Side-chain substitutions in a nanobody designed against HisH

The target is imidazole glycerol phosphate synthase subunit HisH from Bacteroidota: MNEISNSSGSQSSDSGQRTSDSQKIVIIKYNAGNIRSVKNALLRLGYDAEITADPDVIRKADKVIFPGVGEASTTMAYLRKSGLDKLITSLKQPVIGICLGMQLMCSFSEEGNVDCLNIFEEKVRKFQMPEPNAENIKIPHMGWNTITNVQSPLFDASLEGEYVYFVHSFYVAMGDHTAATTNYIHPYSSALQKDNFYATQFHPEKSGSVGERILTNFLKL

The starting nanobody, numbered sequentially along its chain like the target, is: QVQLVETGGGLVQAGGSLRLSCAASGNDFIINLMGWFRQAPGKQRELVAAILIDGITDYADSVKGRFTISRDNTKGSVYLQMNSLKPEDTAVYYCAADEDGVDFDEYEYWGRGTQVTVSS

This is the structural model for those sequences.
Amino acid sequence: MNEISNSSGSQSSDSGQRTSDSQKIVIIKYNAGNIRSVKNALLRLGYDAEITADPDVIRKADKVIFPGVGEASTTMAYLRKSGLDKLITSLKQPVIGICLGMQLMCSFSEEGNVDCLNIFEEKVRKFQMPEPNAENIKIPHMGWNTITNVQSPLFDASLEGEYVYFVHSFYVAMGDHTAATTNYIHPYSSALQKDNFYATQFHPEKSGSVGERILTNFLKL
Amino acid sequence: QVQLVETGGGLVQAGGSLRLSCAASGNDFIINLMGWFRQAPGKQRELVAAILIDGITDYADSVKGRFTISRDNTKGSVYLQMNSLKPEDTAVYYCAADEDGVDFDEYEYWGRGTQVTVSS
Repeated sequence: MNEISNSSGSQSSDSGQRTSDSQKIVIIKYNAGNIRSVKNALLRLGYDAEITADPDVIRKADKVIFPGVGEASTTMAYLRKSGLDKLITSLKQPVIGICLGMQLMCSFSEEGNVDCLNIFEEKVRKFQMPEPNAENIKIPHMGWNTITNVQSPLFDASLEGEYVYFVHSFYVAMGDHTAATTNYIHPYSSALQKDNFYATQFHPEKSGSVGERILTNFLKL
Repeated sequence: QVQLVETGGGLVQAGGSLRLSCAASGNDFIINLMGWFRQAPGKQRELVAAILIDGITDYADSVKGRFTISRDNTKGSVYLQMNSLKPEDTAVYYCAADEDGVDFDEYEYWGRGTQVTVSS
């Protein structure tokens, strides 16, 4: 939409709307999917994020979103070749990784047996079937599941136990930076936080009003 | 605008094999969801197989064990290896894609289709 609502002079609701309009939000462009879906979710919330790989634009942004779906080893190779690996790890403003983005921010992934960005010490492991005859359990984990033990500014207390959407074959192990827990086959980290870095395994852009609240909480940091 | 071009259709005897290919072009972002649908004359279009960028797949029950979907993310291509073909597999096969799909339900872009005819 090109329509800009200008209902008042210089300073009326501008600080509220200008907080959403004047805040520079960047979605990192790299060789992963689902980037457009994240931008569309932000637009529905009133935020116009720029999709870019330009290091100067990313460094100057107020908020950075590192989304993605894809395969960890090939994606890490791309990040290293482009220099995005060093750029992302150097950022000081709030950064949120989504799905693959979360896993790439970890120290190691069994998906392709690759060292990742090492922002979080936690490691990414492949789900294993719990017993030979567990036919009710499928890998990948695909569908709605709860987040519990929430511990982060991303989550207000009412988000404890709420449902969000997952689609993944690898999971982040529990660790010191676990900010939310989900149980599928066993407990694992469905969110992480360390300093200015936040991450979710689930897709808040596909998680309805719960996902929208989590994104909004991030954007208000 | 994303364009999908199917190749590999043709006439084959029952029990034979074909490999369909679909090349995507014009996409601004890597396409997450790609798949194959088919439509026989007078019937509804049905899902045959689909694959996400990370290799997660879905298959129609009628083709499980006989068909294999795969993709080449570098080329932006998806393939359908069809083995043990039956006359019931005769249809126009369509490539479909969605840039940001995370499940197998909705497809934004469609190819023109390629005819597969299985003779008895």

Every structure and effect described here comes from computational prediction, and none has been measured.

The first candidate carries I56E/D100L, in the binder's CDR2 and CDR3 loops respectively. The starting design serves as the reference, and because its position on the target is uncertain, none of its residues has known contacts. The candidate ranks lower. Its placement is also uncertain, and the effects of adding one acidic group and removing another cannot be separated.

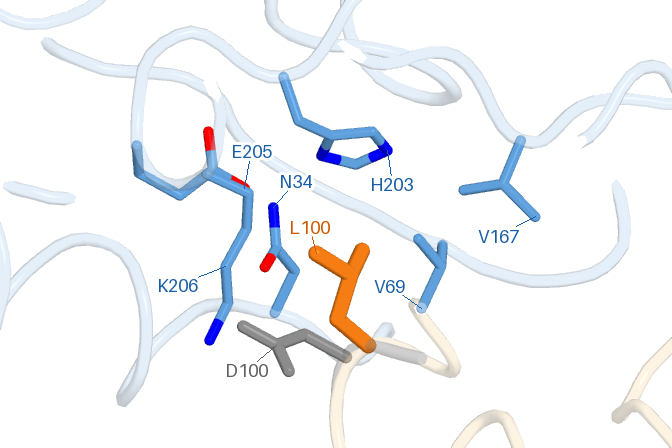
D100L near target N34, V167 and K206, with the old binder laid onto the new pose, the old side chain gray, the new one orange and target residues blue. Here and below, any dashes link polar atoms that lie close in one sampled model; some don't hold up in repeat predictions, and the text doesn't count them.

F104E replaces an aromatic CDR3 residue, with no established partner, by an acidic one. The substitution is expected to hurt. No reliable binding mode emerges, though the loop may depend on the nonpolar surface that glutamate lacks.

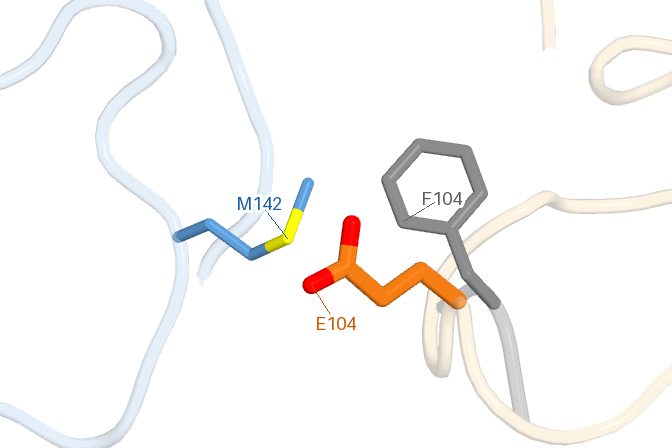
F104E beside target M142.

In CDR2, I53Y puts a phenolic ring in place of an isoleucine whose contacts are unknown. The ranking is essentially unchanged. Y53 rests against G70 in a target loop, but this contact brings no evident gain, and I53 is kept.

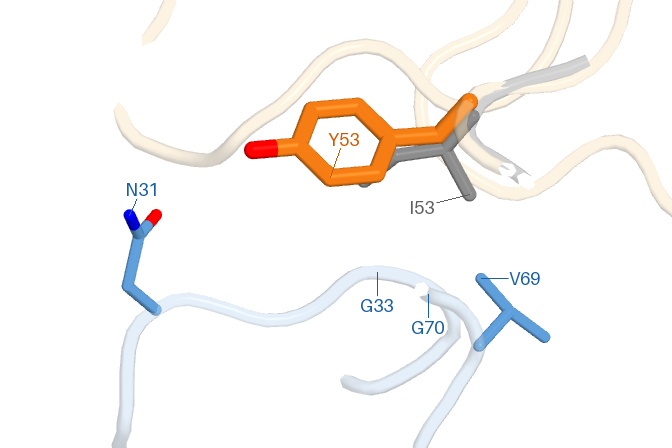
I53Y with target N31, G33, V69 and G70.

I30Y makes the same exchange in CDR1, again at a residue with no assigned contacts. It is computed to be about neutral and is not adopted. Y30 lies against target N31, suggesting that there is room for a ring here.

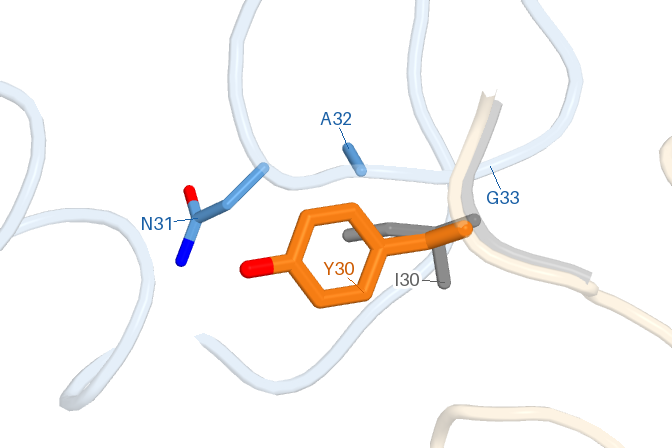
I30Y with target N31, A32 and G33.

E99K/D100E alters neighboring CDR3 acids of unknown role, reversing the charge of one and lengthening the other. The pair is computed to be unfavorable. The model cannot place this binder reliably, and either substitution could be responsible.

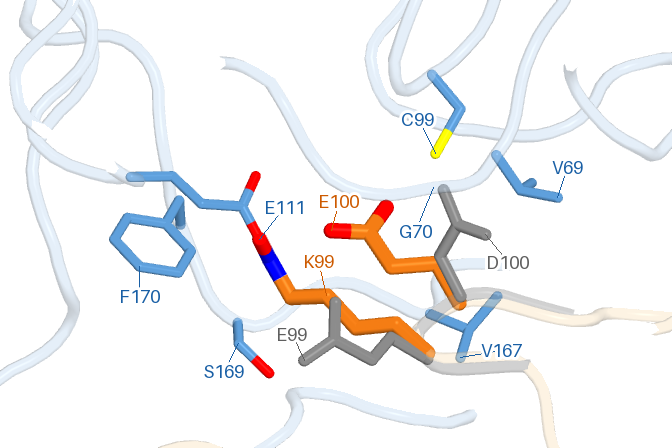
E99K/D100E near target V69, G70, E111 and F170, with the old binder laid onto the new pose.

F29I trades a CDR1 ring, whose partners are undetermined, for a branched aliphatic chain. This candidate ranks level with the reference, which stays as it is. I29 makes no consistent contact with the target.

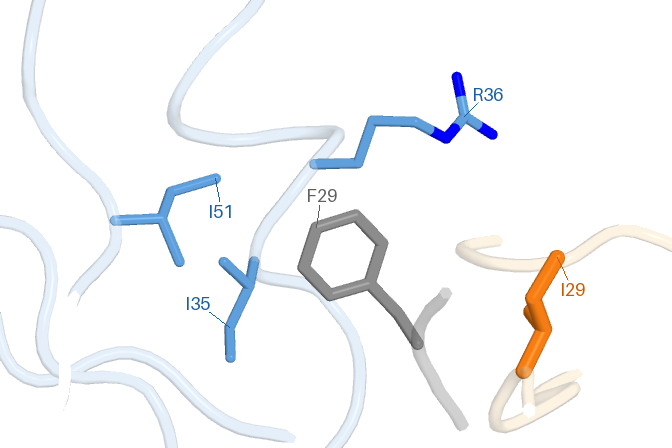
F29I with target I35, R36 and I51.

At the adjacent binder position, D28I removes a negative charge that has no known partner. Little difference in binding is predicted, and D28 stays. I28 finds no lasting target contact, so the position may lie outside the interface.

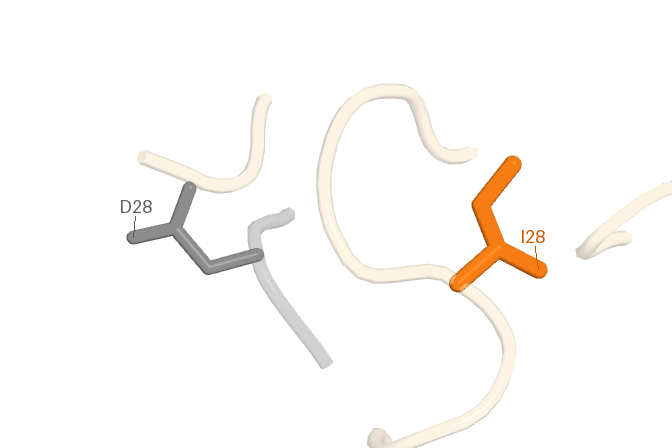
D28I, with the old binder laid onto the new pose and no target residue close enough to be drawn.

E99R reverses the charge at CDR3 position 99 on its own, with the glutamate's contacts still undefined. The result is expected to be a weaker binder. Its placement remains unresolved, but the loss here and in the candidate containing E99K suggests that a positive charge is poorly suited to this position.

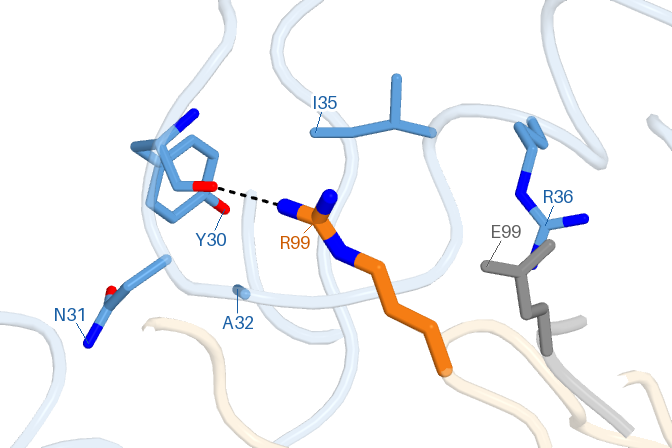
E99R near target N31, A32, I35 and R36.

F104I keeps this CDR3 position hydrophobic while removing the ring, for which no contact has been established. It ranks below the reference and yields no dependable complex. Since both glutamate and isoleucine fare worse than phenylalanine, the size or flat shape of the ring probably matters in addition to its hydrophobicity.

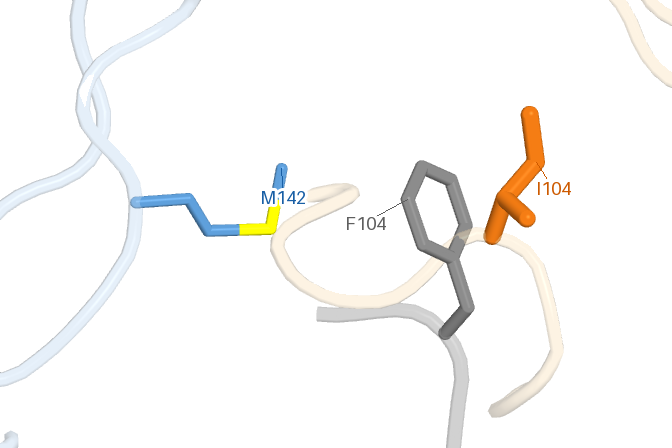
F104I beside target M142.

F29E/V102K introduces charges at hydrophobic positions in CDR1 and CDR3, neither with known contacts. Together the substitutions are expected to hurt. Lost nonpolar surface is a plausible cause, but there is no trustworthy binding mode, and neither substitution can be singled out.

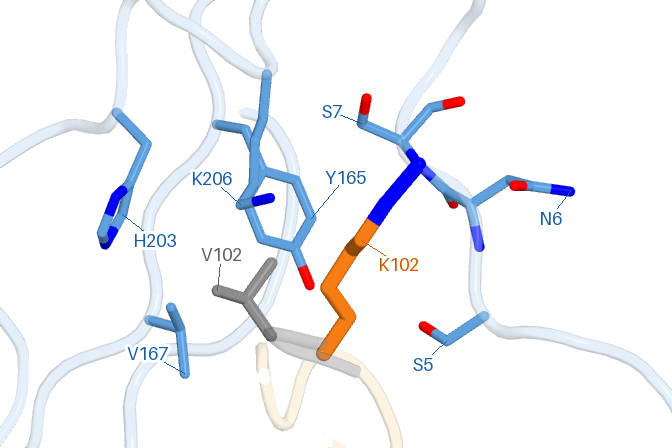
V102K near target Y165, V167, H203 and K206.

With I30K, the unplaced CDR1 isoleucine gives way to a long, flexible, positively charged side chain. The change is computed to be unfavorable. Lysine has no identifiable contacts, and the contrast with the tolerated tyrosine hints that the position prefers an uncharged surface.

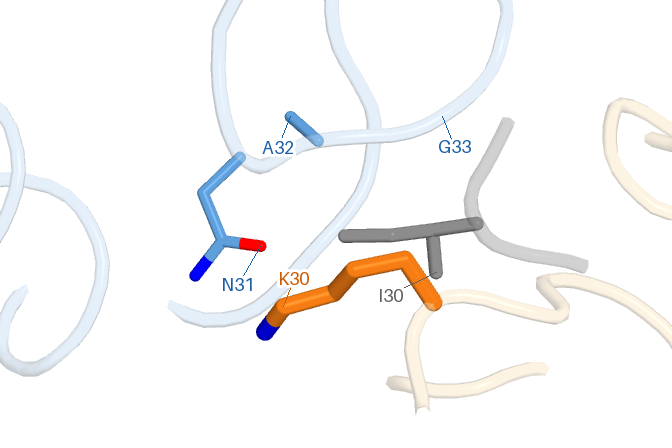
I30K with target N31, A32 and G33.

D100Y exchanges a short CDR3 acid, so far without a defined partner, for a bulky aromatic residue. The candidate ranks lower, and its position on the target is unresolved. Leucine and glutamate here also appear in lower-ranking candidates, so both the charge and the short reach of aspartate may count, although only tyrosine is tested alone.

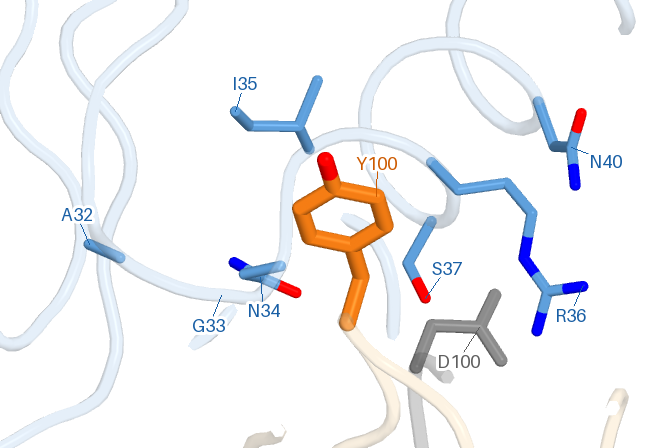
D100Y near target N34, R36, S37 and N40.

I30S substitutes a small polar residue for the CDR1 isoleucine, whose contacts remain unknown. Weaker binding is expected, and no firm complex is predicted. Taken with the tyrosine and lysine results, this suggests that position 30 needs a substantial nonpolar surface.

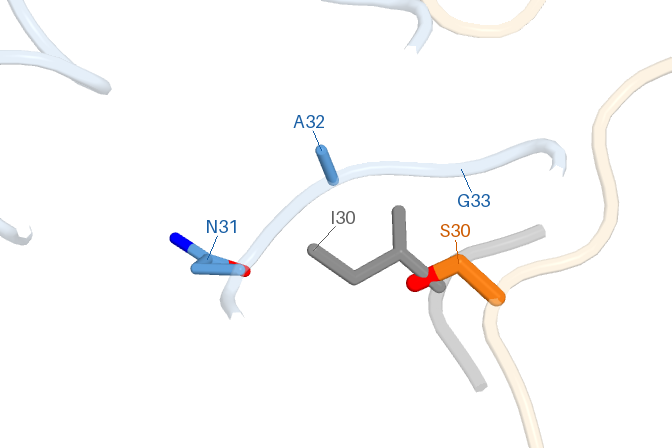
I30S with target N31, A32 and G33.

D100H/V102Y places rings at two CDR3 positions that lack assigned contacts. The combination is computed to be unfavorable. Without a reliable structure, the loss of aspartate cannot be distinguished from the added bulk at position 102.

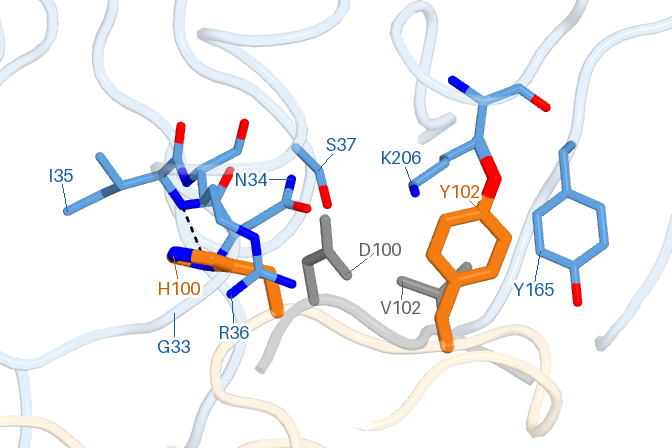
D100H/V102Y near target N34, R36, S37, Y165 and K206.

V102L lengthens the CDR3 valine, which has no known partner, by one carbon. This candidate is expected to be a far stronger binder and becomes the reference. The nanobody now takes up a defined position, with L102 packed against V167 in a target strand and H203 and K206 in a target loop. Leucine probably reaches nonpolar surface that valine cannot, including the hydrocarbon portion of K206. It also avoids the charge of lysine and the bulk of tyrosine, although those residues are tested only alongside other substitutions.

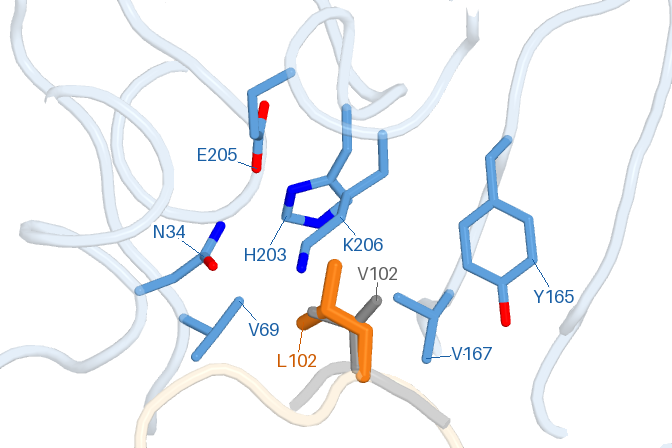
V102L with target Y165, V167, H203 and K206.

On the V102L background, F29Y adds a hydroxyl to a CDR1 ring that lies against target K29, R36 and I51. The substitution is expected to help and is carried forward. Y29 keeps the contacts with R36 and I51 and touches target I35 in place of K29. An aromatic face can pack against both arginine and isoleucine, and the hydroxyl may suit such a partly polar patch. No new hydrogen bond is seen, however, so the contacts explain the gain only in part.

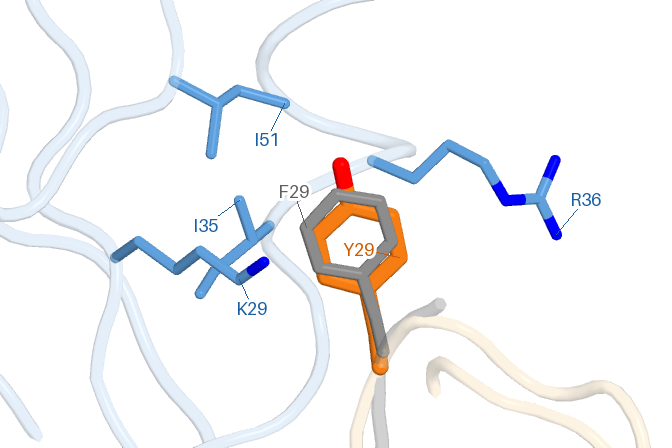
F29Y with target K29, I35, R36 and I51.

I30W/D54G enlarges a CDR1 residue and removes a CDR2 side chain. In the reference, I30 sits against target N31 and A32, while D54 touches target E71 and lies close to the like charge of target E111. The candidate ranks higher and becomes the reference. W30 covers the same target residues as isoleucine, and G54 only grazes V69 and G70. Elsewhere, binder N32 leaves target V69 to pack against target N34 and hydrogen bond with its side chain and backbone. Binder D100 loses its hydrogen bond to N34, and binder Y29 loses contact with I35. Relief of charge repulsion and a broader ring surface are both plausible causes, but neither substitution is tested alone, and tyrosine at position 30 gave no gain on the starting background.

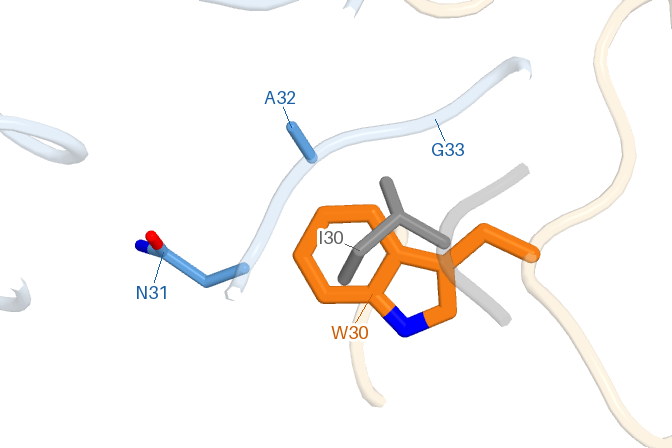
I30W with target N31, A32 and G33.

The best design overall carries F29Y/I30W/D54G/V102L. It ranks far above the starting nanobody and has a confidently predicted interface. Its sequence is: QVQLVETGGGLVQAGGSLRLSCAASGNDYWINLMGWFRQAPGKQRELVAAILIGGITDYADSVKGRFTISRDNTKGSVYLQMNSLKPEDTAVYYCAADEDGLDFDEYEYWGRGTQVTVSS

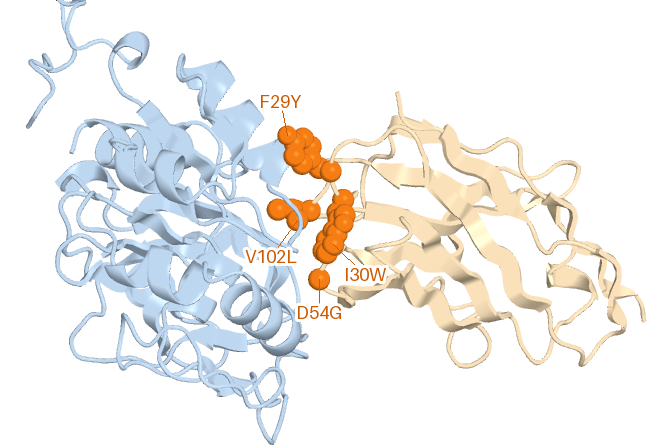
The final complex, with the target pale blue, the binder pale orange and the side chains that differ from the start shown as orange spheres.

For this target, the predictions favor above all a medium-sized aliphatic side chain at binder position 102. Leucine there packs against target N34, V167, H203 and K206 and makes a backbone hydrogen bond with Y165. They also favor an aromatic residue at position 104, where phenylalanine meets target M142, and acids at positions 99 and 100. Both acids form salt bridges with R36 on a target helix, which may explain why every candidate altering them ranks lower. D100 also packs against target S37, hydrogen bonds to N40 and makes a backbone hydrogen bond with K206.

In CDR1, the favored residues are tyrosine at 29 against target R36 and I51, and a large, mostly nonpolar side chain at 30 against target N31 and A32. Binder N32, which is never varied, supplies hydrogen bonds to target N34. In CDR2, I53 packs against target G33 and V69, and I56 against P140. The predictions argue against a positive charge at 99, replacing the aspartate at 100, removing the ring at 104, and a small polar or positively charged residue at 30. More tentatively, they also disfavor an acid at 54, near target E71 and E111.